The surface this antibody Fv covers is mostly helical and rich in acidic side chains, with hydrophobic residues scattered among them and a short loop alongside. It belongs to a DUF2202 domain-containing protein from Gammaproteobacteria.

The target sequence, which may be one domain of that protein: MLVTGVPECCEVAWRAWHMDALYVGAFIEEVDMHDIEVAIDITSHEDIISVYEELLKGSRNHLRSFVSKIEAEGVVYKAQYLTQEEVDAIVDTSMERGSI

The starting Fv: VH: QVQLVQSGAEVKKPGASVKVSCKASGYTFTDYLMHWVRQAPGQGLEWMGYINPEDGEANYHQNFKDRVTMTRDTSISTAYMELSRLRSDDTAVYYCARDLHPSSRPTGLDPWGQGTTVTVSS VL: DIVMSQSPSSLSASVGDRVTITCKSSQSLRSYASGLNHFAWYQQKPGKSPKLLIYWADKLDSGVPDRFSGSGSGTDFTLTISSLQPEDFATYYCQQSRRYLTFGQGTKLEIK

Modelled complex:
Amino acid sequence: MLVTGVPECCEVAWRAWHMDALYVGAFIEEVDMHDIEVAIDITSHEDIISVYEELLKGSRNHLRSFVSKIEAEGVVYKAQYLTQEEVDAIVDTSMERGSI
Amino acid sequence: QVQLVQSGAEVKKPGASVKVSCKASGYTFTDYLMHWVRQAPGQGLEWMGYINPEDGEANYHQNFKDRVTMTRDTSISTAYMELSRLRSDDTAVYYCARDLHPSSRPTGLDPWGQGTTVTVSS
Amino acid sequence: DIVMSQSPSSLSASVGDRVTITCKSSQSLRSYASGLNHFAWYQQKPGKSPKLLIYWADKLDSGVPDRFSGSGSGTDFTLTISSLQPEDFATYYCQQSRRYLTFGQGTKLEIK
């Protein structure tokens, strides 16, 4: 791990690993949202759908956080799994609170 | 430019099979789902299924599942739809159509092939 | 299957008219993840292949004139042609892609 005992020149490597971790996190959320939506599509049980909606809310907020941190480094986030339109529709909206 | 060019018109007798080809150009064939849609004379559009050209996995509408086979040949960027045990009500124009986005799930259809008329007469 | 019901089945209108065509789905087409609607509009002229007009319910496909617009969400969707042109004579189809694909029955637009 770069945090302890590393030379000062390793800040470039730590930033690269940090960015890689953010991209992996964003990718996981994109895939998870797709998989949860597929699961919703095959059930008619309102109770199960309600649980999946809460998981999706969490995933949307995580994606917003990952993308925000990536774009703070001066790059535009490119969707890795969903369509770009889907990612933009999510990340261009505010963090979600509670049950709304 | 993105193009889908289909094989020519077919006349078949009931009980026969027909295989329609759809040659793609102007894009990476394996990146986009390929759909098949038919239209009986004077009728609306009826979705038949799609194939993922990357792995050859196909998903068929229930009405066709027992009679349709969708395949592809990635070396010539060509998709195929074969419909067996033809009936007179299978007379239609058969279209191939590419999914709009390079993804593993359907969104919209653009572009469409020119259509292949299949006539089944007893 | 998700059933797509178009209305009206046909209509006649004059060049320059504002035309609306509606489509209703038997289930919500709105994505729980993105909020986008898995819904598209197509135009088909006699003897021709269908042409995509609108996807995600309200996004105009490339090369489609801006007199076409889409609106709606969930189960109720509308295609609007703001100023009808002679080349807009066609049959219009709605389509859902939330669960595989289903097309509406079509709306035939005749220009007087």

Binder residues carry H: for the heavy chain or L: for the light chain, target residues have no prefix, and numbering is sequential along each chain. All structures and binding changes here come from a model's prediction of each interface, not from measurement.

At the start, CDR-L1 lies against the helices, around E37 and R60 and from E85 to I90. CDR-L2 meets T83, E85 and E86, L:R98 in CDR-L3 forms salt bridges with E37 and D41, and CDR-H3 reaches the loop at L82 and T83. Each variant is compared with the working design, the best one so far.

The first mutation, L:Y100G, removes a CDR-L3 tyrosine that has no consistent contact with the target. The variant is predicted to bind worse and is set aside. The model cannot place it reliably, and the contacts do not explain why.

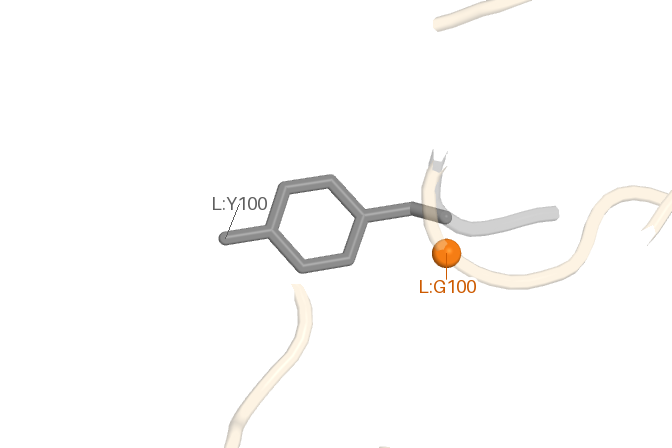
L:Y100G, with the old side chain in gray and the new in orange; target residues, blue in these close-ups, are too distant to appear. Each close-up shows one of several predicted models, with close polar atoms joined by dashes; the text counts only contacts that most of the models share.

H:S104P changes a CDR-H3 serine that only grazes Y81. This is expected to be a stronger binder, and it becomes the working design. Proline packs against Y81, while H:S103 gains a hydrogen bond to the Y81 backbone and H:R105 gains one to H34. A nonpolar side chain probably suits the aromatic ring better than a hydroxyl does.

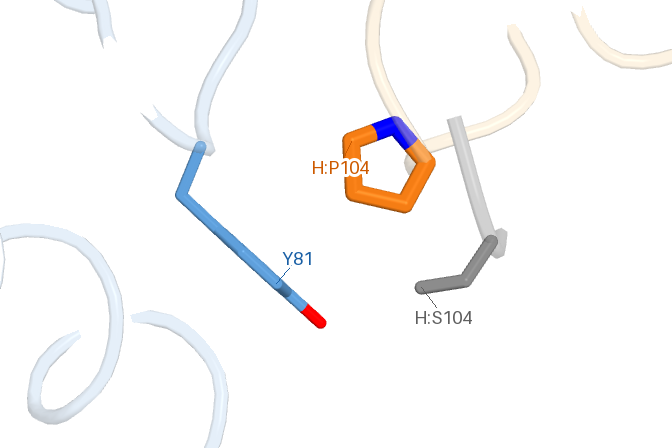
H:S104P beside the target's Y81.

Next door, H:R105F replaces an arginine that hydrogen-bonds to H34, forms salt bridges with E37 and E86, and rests against Y81, L82 and E86. Predicted binding improves, so the mutation is carried forward. Phenylalanine lies against H34 and L82, and the light chain gains contacts with E37 and E85, although H:S103 lets go of Y81 and T83. The salt bridges may have been worth little once the cost of drawing their charges out of water was paid.

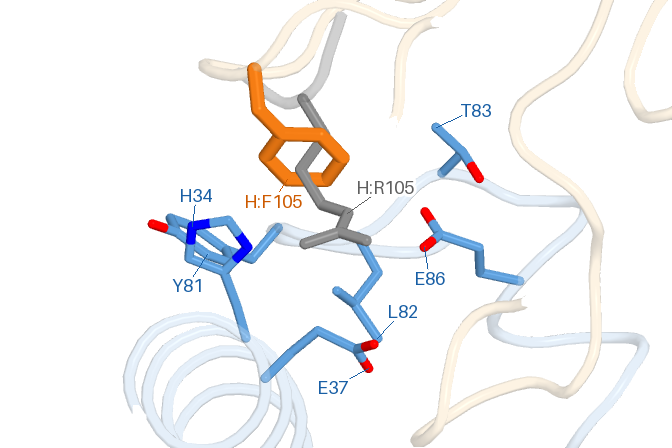
H:R105F with H34, E37, Y81, L82, T83 and E86.

In CDR-L2, L:W56K swaps out a tryptophan that lies across T83, E85 and E86. The variant is predicted to bind far worse, and tryptophan stays. Lysine makes a salt bridge with E86, but that apparently cannot replace the broad packing of the ring, even on an acidic patch.

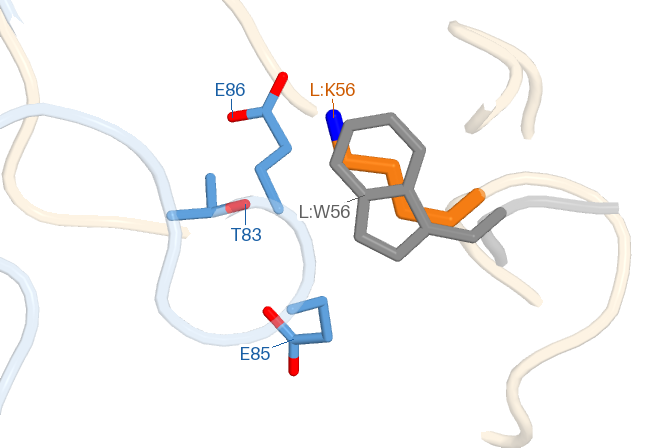
L:W56K next to T83, E85 and E86.

L:A33K alters a CDR-L1 alanine that touches L56 and hydrogen-bonds through its backbone to E37 and R60. A much weaker binder is expected, and the mutation is dropped. No dependable bound structure emerges. A long, charged side chain probably does not fit where the backbone comes so close to the target.

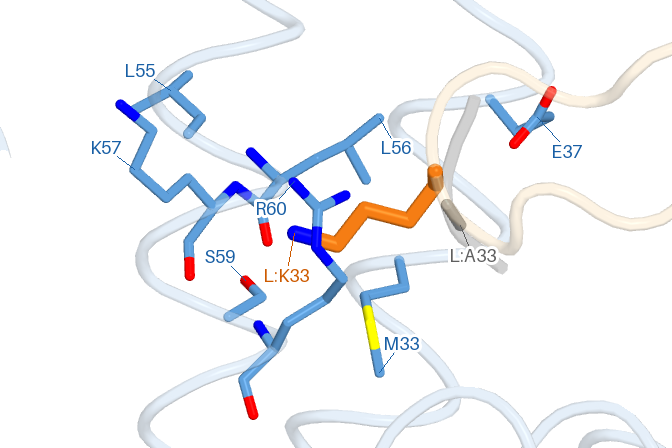
L:A33K overlaid on the working design's pose, near M33, E37, L56 and R60.

Further along that loop, L:L36K replaces a leucine resting on E85, E86 and A89. This variant is predicted to bind far worse, so leucine remains. Its position on the target is uncertain. The site may be less polar than its glutamates suggest, since their carbon stems and A89 offer leucine a surface to pack against.

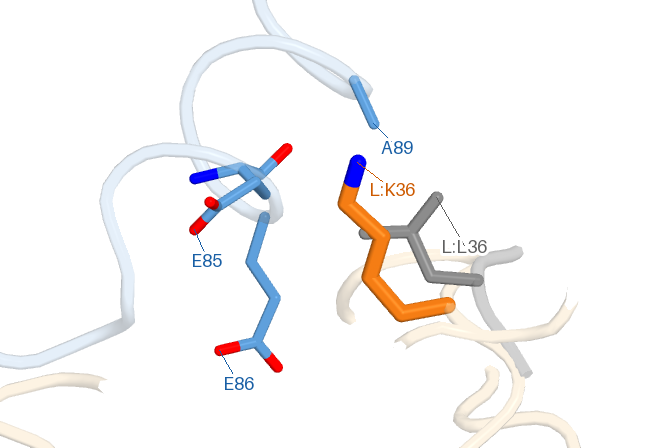
L:L36K overlaid on the working design's pose, with E85, E86 and A89.

L:S31N and L:A33R come together. The serine hydrogen-bonds to E37, and the alanine has its backbone bonds to E37 and R60 and its contact with L56. Predicted binding falls sharply, and neither mutation is kept. The model finds no convincing placement. Arginine may crowd the site as lysine seemed to, but its effect cannot be separated from that of losing the serine.

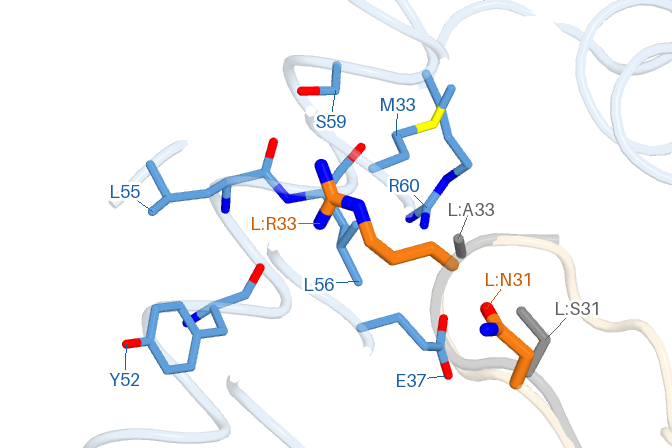
L:S31N and L:A33R overlaid on the working design's pose, near M33, E37, L56 and R60.

L:A33V puts a branched side chain in place of the same alanine, beside E37, L56 and R60. The result is expected to be a stronger binder and takes over as the working design. Valine packs against M33 and E37 and keeps the backbone bond to R60, though not the one to E37. Nearby, L:Y32 loses its packing on E37, and L:S34 its packing on I90. A little extra nonpolar bulk seems to fill the space well enough to outweigh those losses.

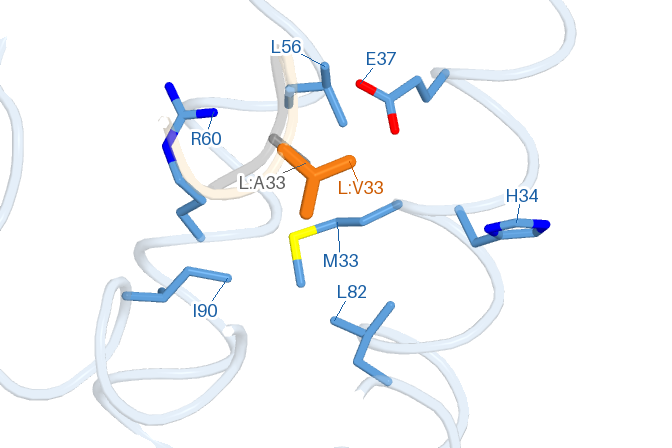
L:A33V among M33, H34, E37, L56, R60, L82 and I90.

In CDR-L3, L:R99V removes an arginine that leans on D41. The variant is predicted to bind worse and is not kept. Valine makes no lasting contact with the target, probably because it is too short, and it offers this acidic area no positive charge.

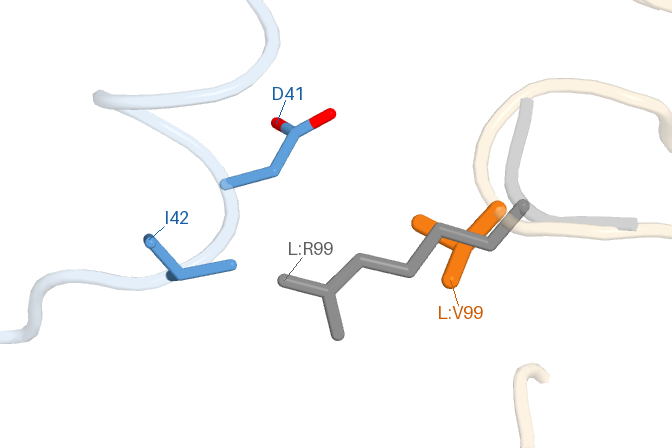
L:R99V near D41 and I42.

H:P104V exchanges the proline that sits against Y81. Predicted binding is about the same, and proline stays. Valine packs against Y81 too, which suggests that nonpolar contact matters more here than proline's rigid backbone.

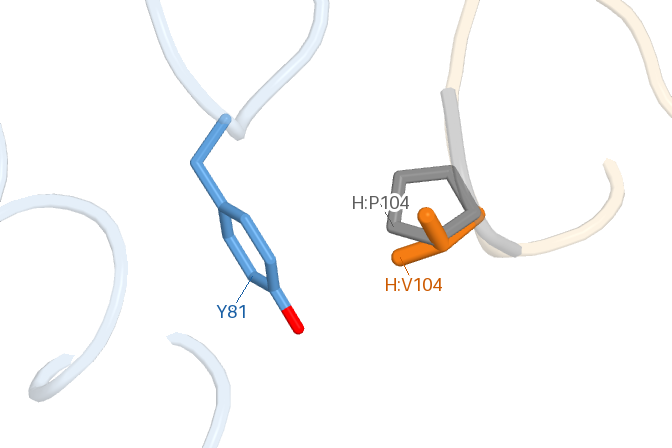
H:P104V beside Y81.

L:Y100G is now made in the current working design, where the tyrosine again has no regular partner on the target. This time the variant is expected to bind about as well, and the working design is unchanged. Glycine finds no partner either. The contrast with the earlier result suggests that the cost of this mutation depends on the rest of the binder.

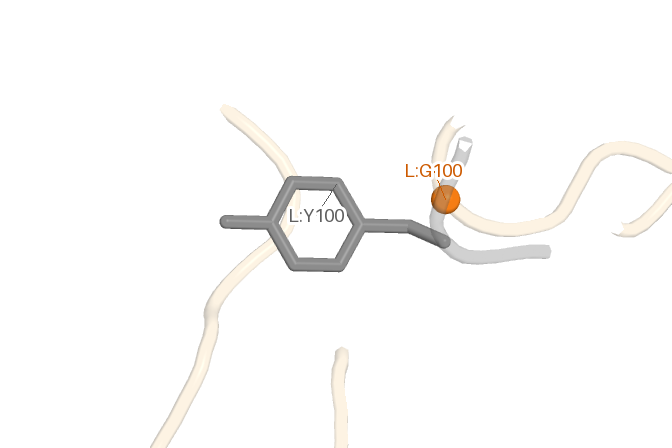
L:Y100G, with no target residue near enough to draw.

The next variant combines H:F105S with the framework mutation L:Y55E. The phenylalanine now contacts H34, Y81 and L82, while the tyrosine just brushes E85. The variant is predicted to bind better, and both mutations are carried forward. Serine only skims H34, and glutamate has no stable contact. Elsewhere, L:V33 gains packing on L56 and L:K59 a salt bridge with E85, while H:H101 loses its hold on E85. The benefit may come from a small resettling of the interface, and neither mutation can be credited alone.

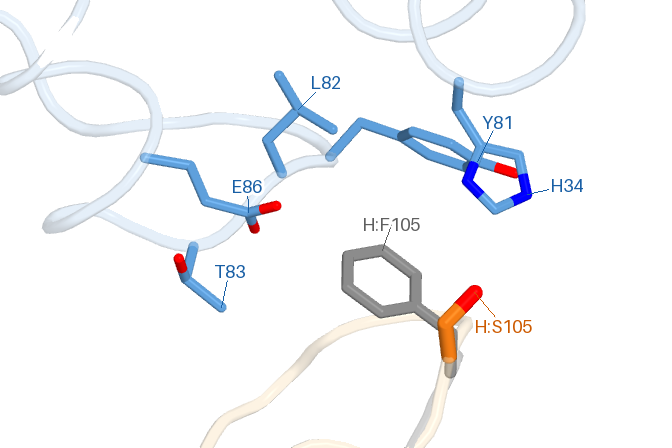
H:F105S with H34, Y81, L82, T83 and E86.

L:L36H returns to the leucine lying on E85, E86 and A89. This is expected to be a much weaker binder and is discarded. Histidine makes only glancing contact with those residues, and L:V33 loses touch with L56. Together with the lysine result, this points to a need for hydrophobic packing.

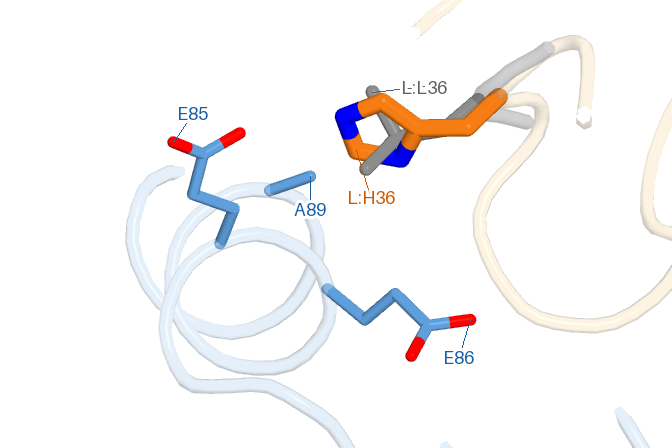
L:L36H next to E85, E86 and A89.

L:V33M and L:S34N change neighboring residues. The valine packs against M33, E37 and L56 with a backbone bond to R60, and the serine touches E86. Predicted binding is far worse, so both are left behind. Yet methionine keeps valine's contacts and adds L82 and a backbone bond to E37, while asparagine hydrogen-bonds to E86 and packs against E86 and I90. L:R99 does lose its hydrogen bond to the D41 backbone, but the contacts do not readily explain so large a drop.

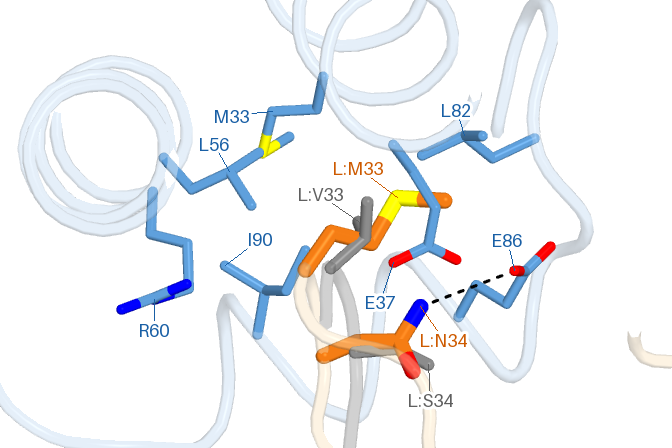
L:V33M and L:S34N among M33, E37, L56, R60, L82, E86 and I90.

L:V33H changes only the valine, with its packing on M33, E37 and L56 and its bond to R60. The variant is predicted to bind far worse, and valine is retained. There is no trustworthy bound structure to inspect, but a rigid, polar ring is plausibly a poor match for a snug site lined by methionine and leucine.

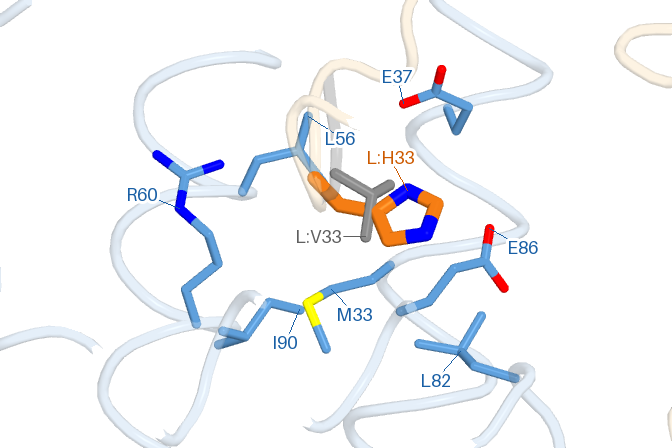
L:V33H with surrounding residues including M33, E37, L56 and R60.

L:Y32I replaces a tyrosine that packs against I40, I49 and E53 while its backbone bonds to E37 and R60. A weaker binder is expected, and tyrosine stays. Isoleucine preserves the backbone bonds and touches E37, I40 and L56, but it misses I49 and E53, and L:R99 stops packing against D41. The longer reach of the aromatic ring probably matters.

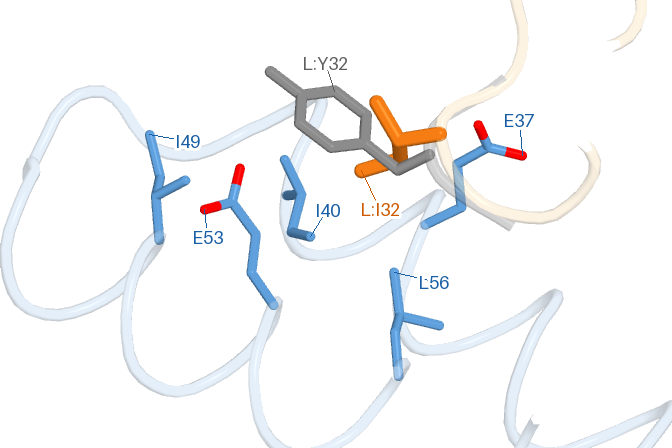
L:Y32I with E37, I40, I49, E53 and L56.

H:P104F and L:Y32L together replace the proline on Y81 and the tyrosine on I40, I49 and E53. This variant is predicted to bind worse and is not adopted. Phenylalanine still meets Y81, and leucine keeps the backbone bonds but packs only against I40. L:V33 loses L56 and its bond to R60, and L:R99 loses its bond to the D41 backbone. Losing the tyrosine would fit the isoleucine result, though phenylalanine may contribute.

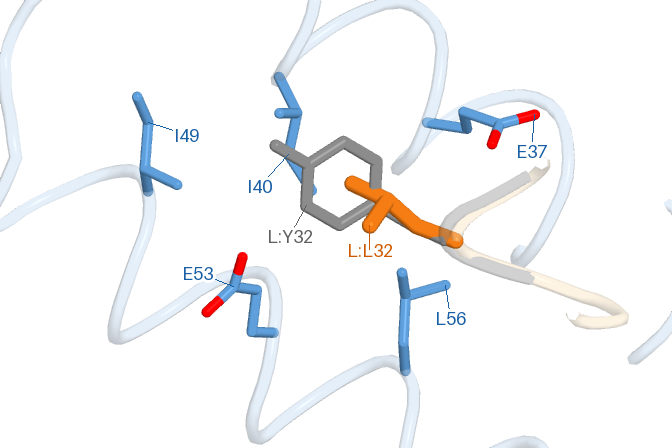
L:Y32L with E37, I40, I49, E53 and L56.

L:V33N puts an amide in place of the valine that sits among M33, E37 and L56 and bonds to R60. Predicted binding drops steeply, and the working design stands. The model settles on no reliable arrangement. Since asparagine is close to valine in size, polarity as well as bulk appears to be unwelcome here.

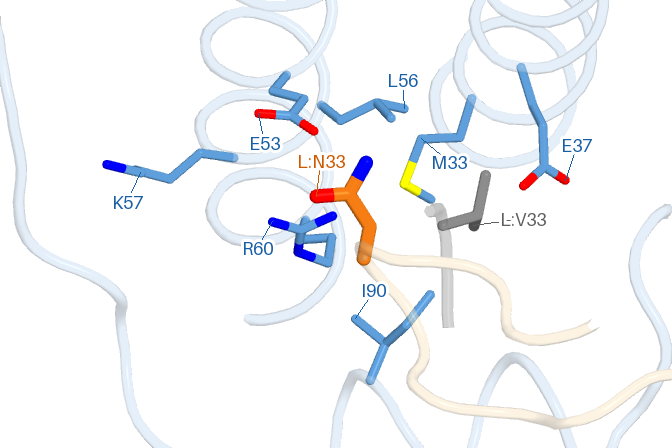
L:V33N overlaid on the working design's pose, near M33, E37, L56 and R60.

The best design overall differs from the start by H:S104P, H:R105S, L:A33V and L:Y55E. It is expected to be a much stronger binder than the starting Fv, and its interface is modelled with confidence.

Its sequence: VH: QVQLVQSGAEVKKPGASVKVSCKASGYTFTDYLMHWVRQAPGQGLEWMGYINPEDGEANYHQNFKDRVTMTRDTSISTAYMELSRLRSDDTAVYYCARDLHPSPSPTGLDPWGQGTTVTVSS VL: DIVMSQSPSSLSASVGDRVTITCKSSQSLRSYVSGLNHFAWYQQKPGKSPKLLIEWADKLDSGVPDRFSGSGSGTDFTLTISSLQPEDFATYYCQQSRRYLTFGQGTKLEIK

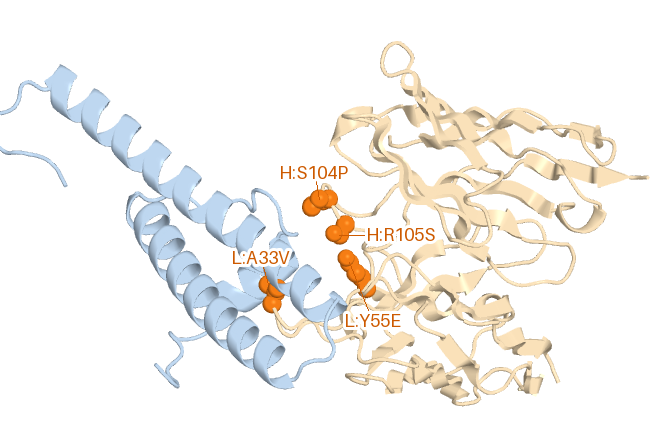
The final complex, with the target in pale blue, the binder in pale orange and side chains that differ from the start as orange spheres.

Against this target, the predictions favor a close-fitting CDR-L1, with L:S31 hydrogen-bonded to E37 and the loop's backbone bonded to E37 and R60. They prefer tyrosine at L:32 to reach I40, I49 and E53, a small nonpolar residue such as valine at L:33, and leucine at L:36. Beyond that loop, they favor tryptophan's broad ring at L:56 and a compact nonpolar residue, proline or valine, at H:104 against Y81. Arginine is preferred to valine at L:99 beside D41, and L:R98 and L:K59 supply salt bridges, though neither was varied. H:105 does not appear to need a charge, and its serine is supported only in combination with L:Y55E.

The predictions disfavor bulky or polar residues at L:33, shorter aliphatic ones at L:32, and polar or charged replacements for the packing residues over E85 and E86. Acidic as this surface is, trading a well-packed hydrophobic side chain for lysine is predicted to weaken binding sharply at every position where it was tried.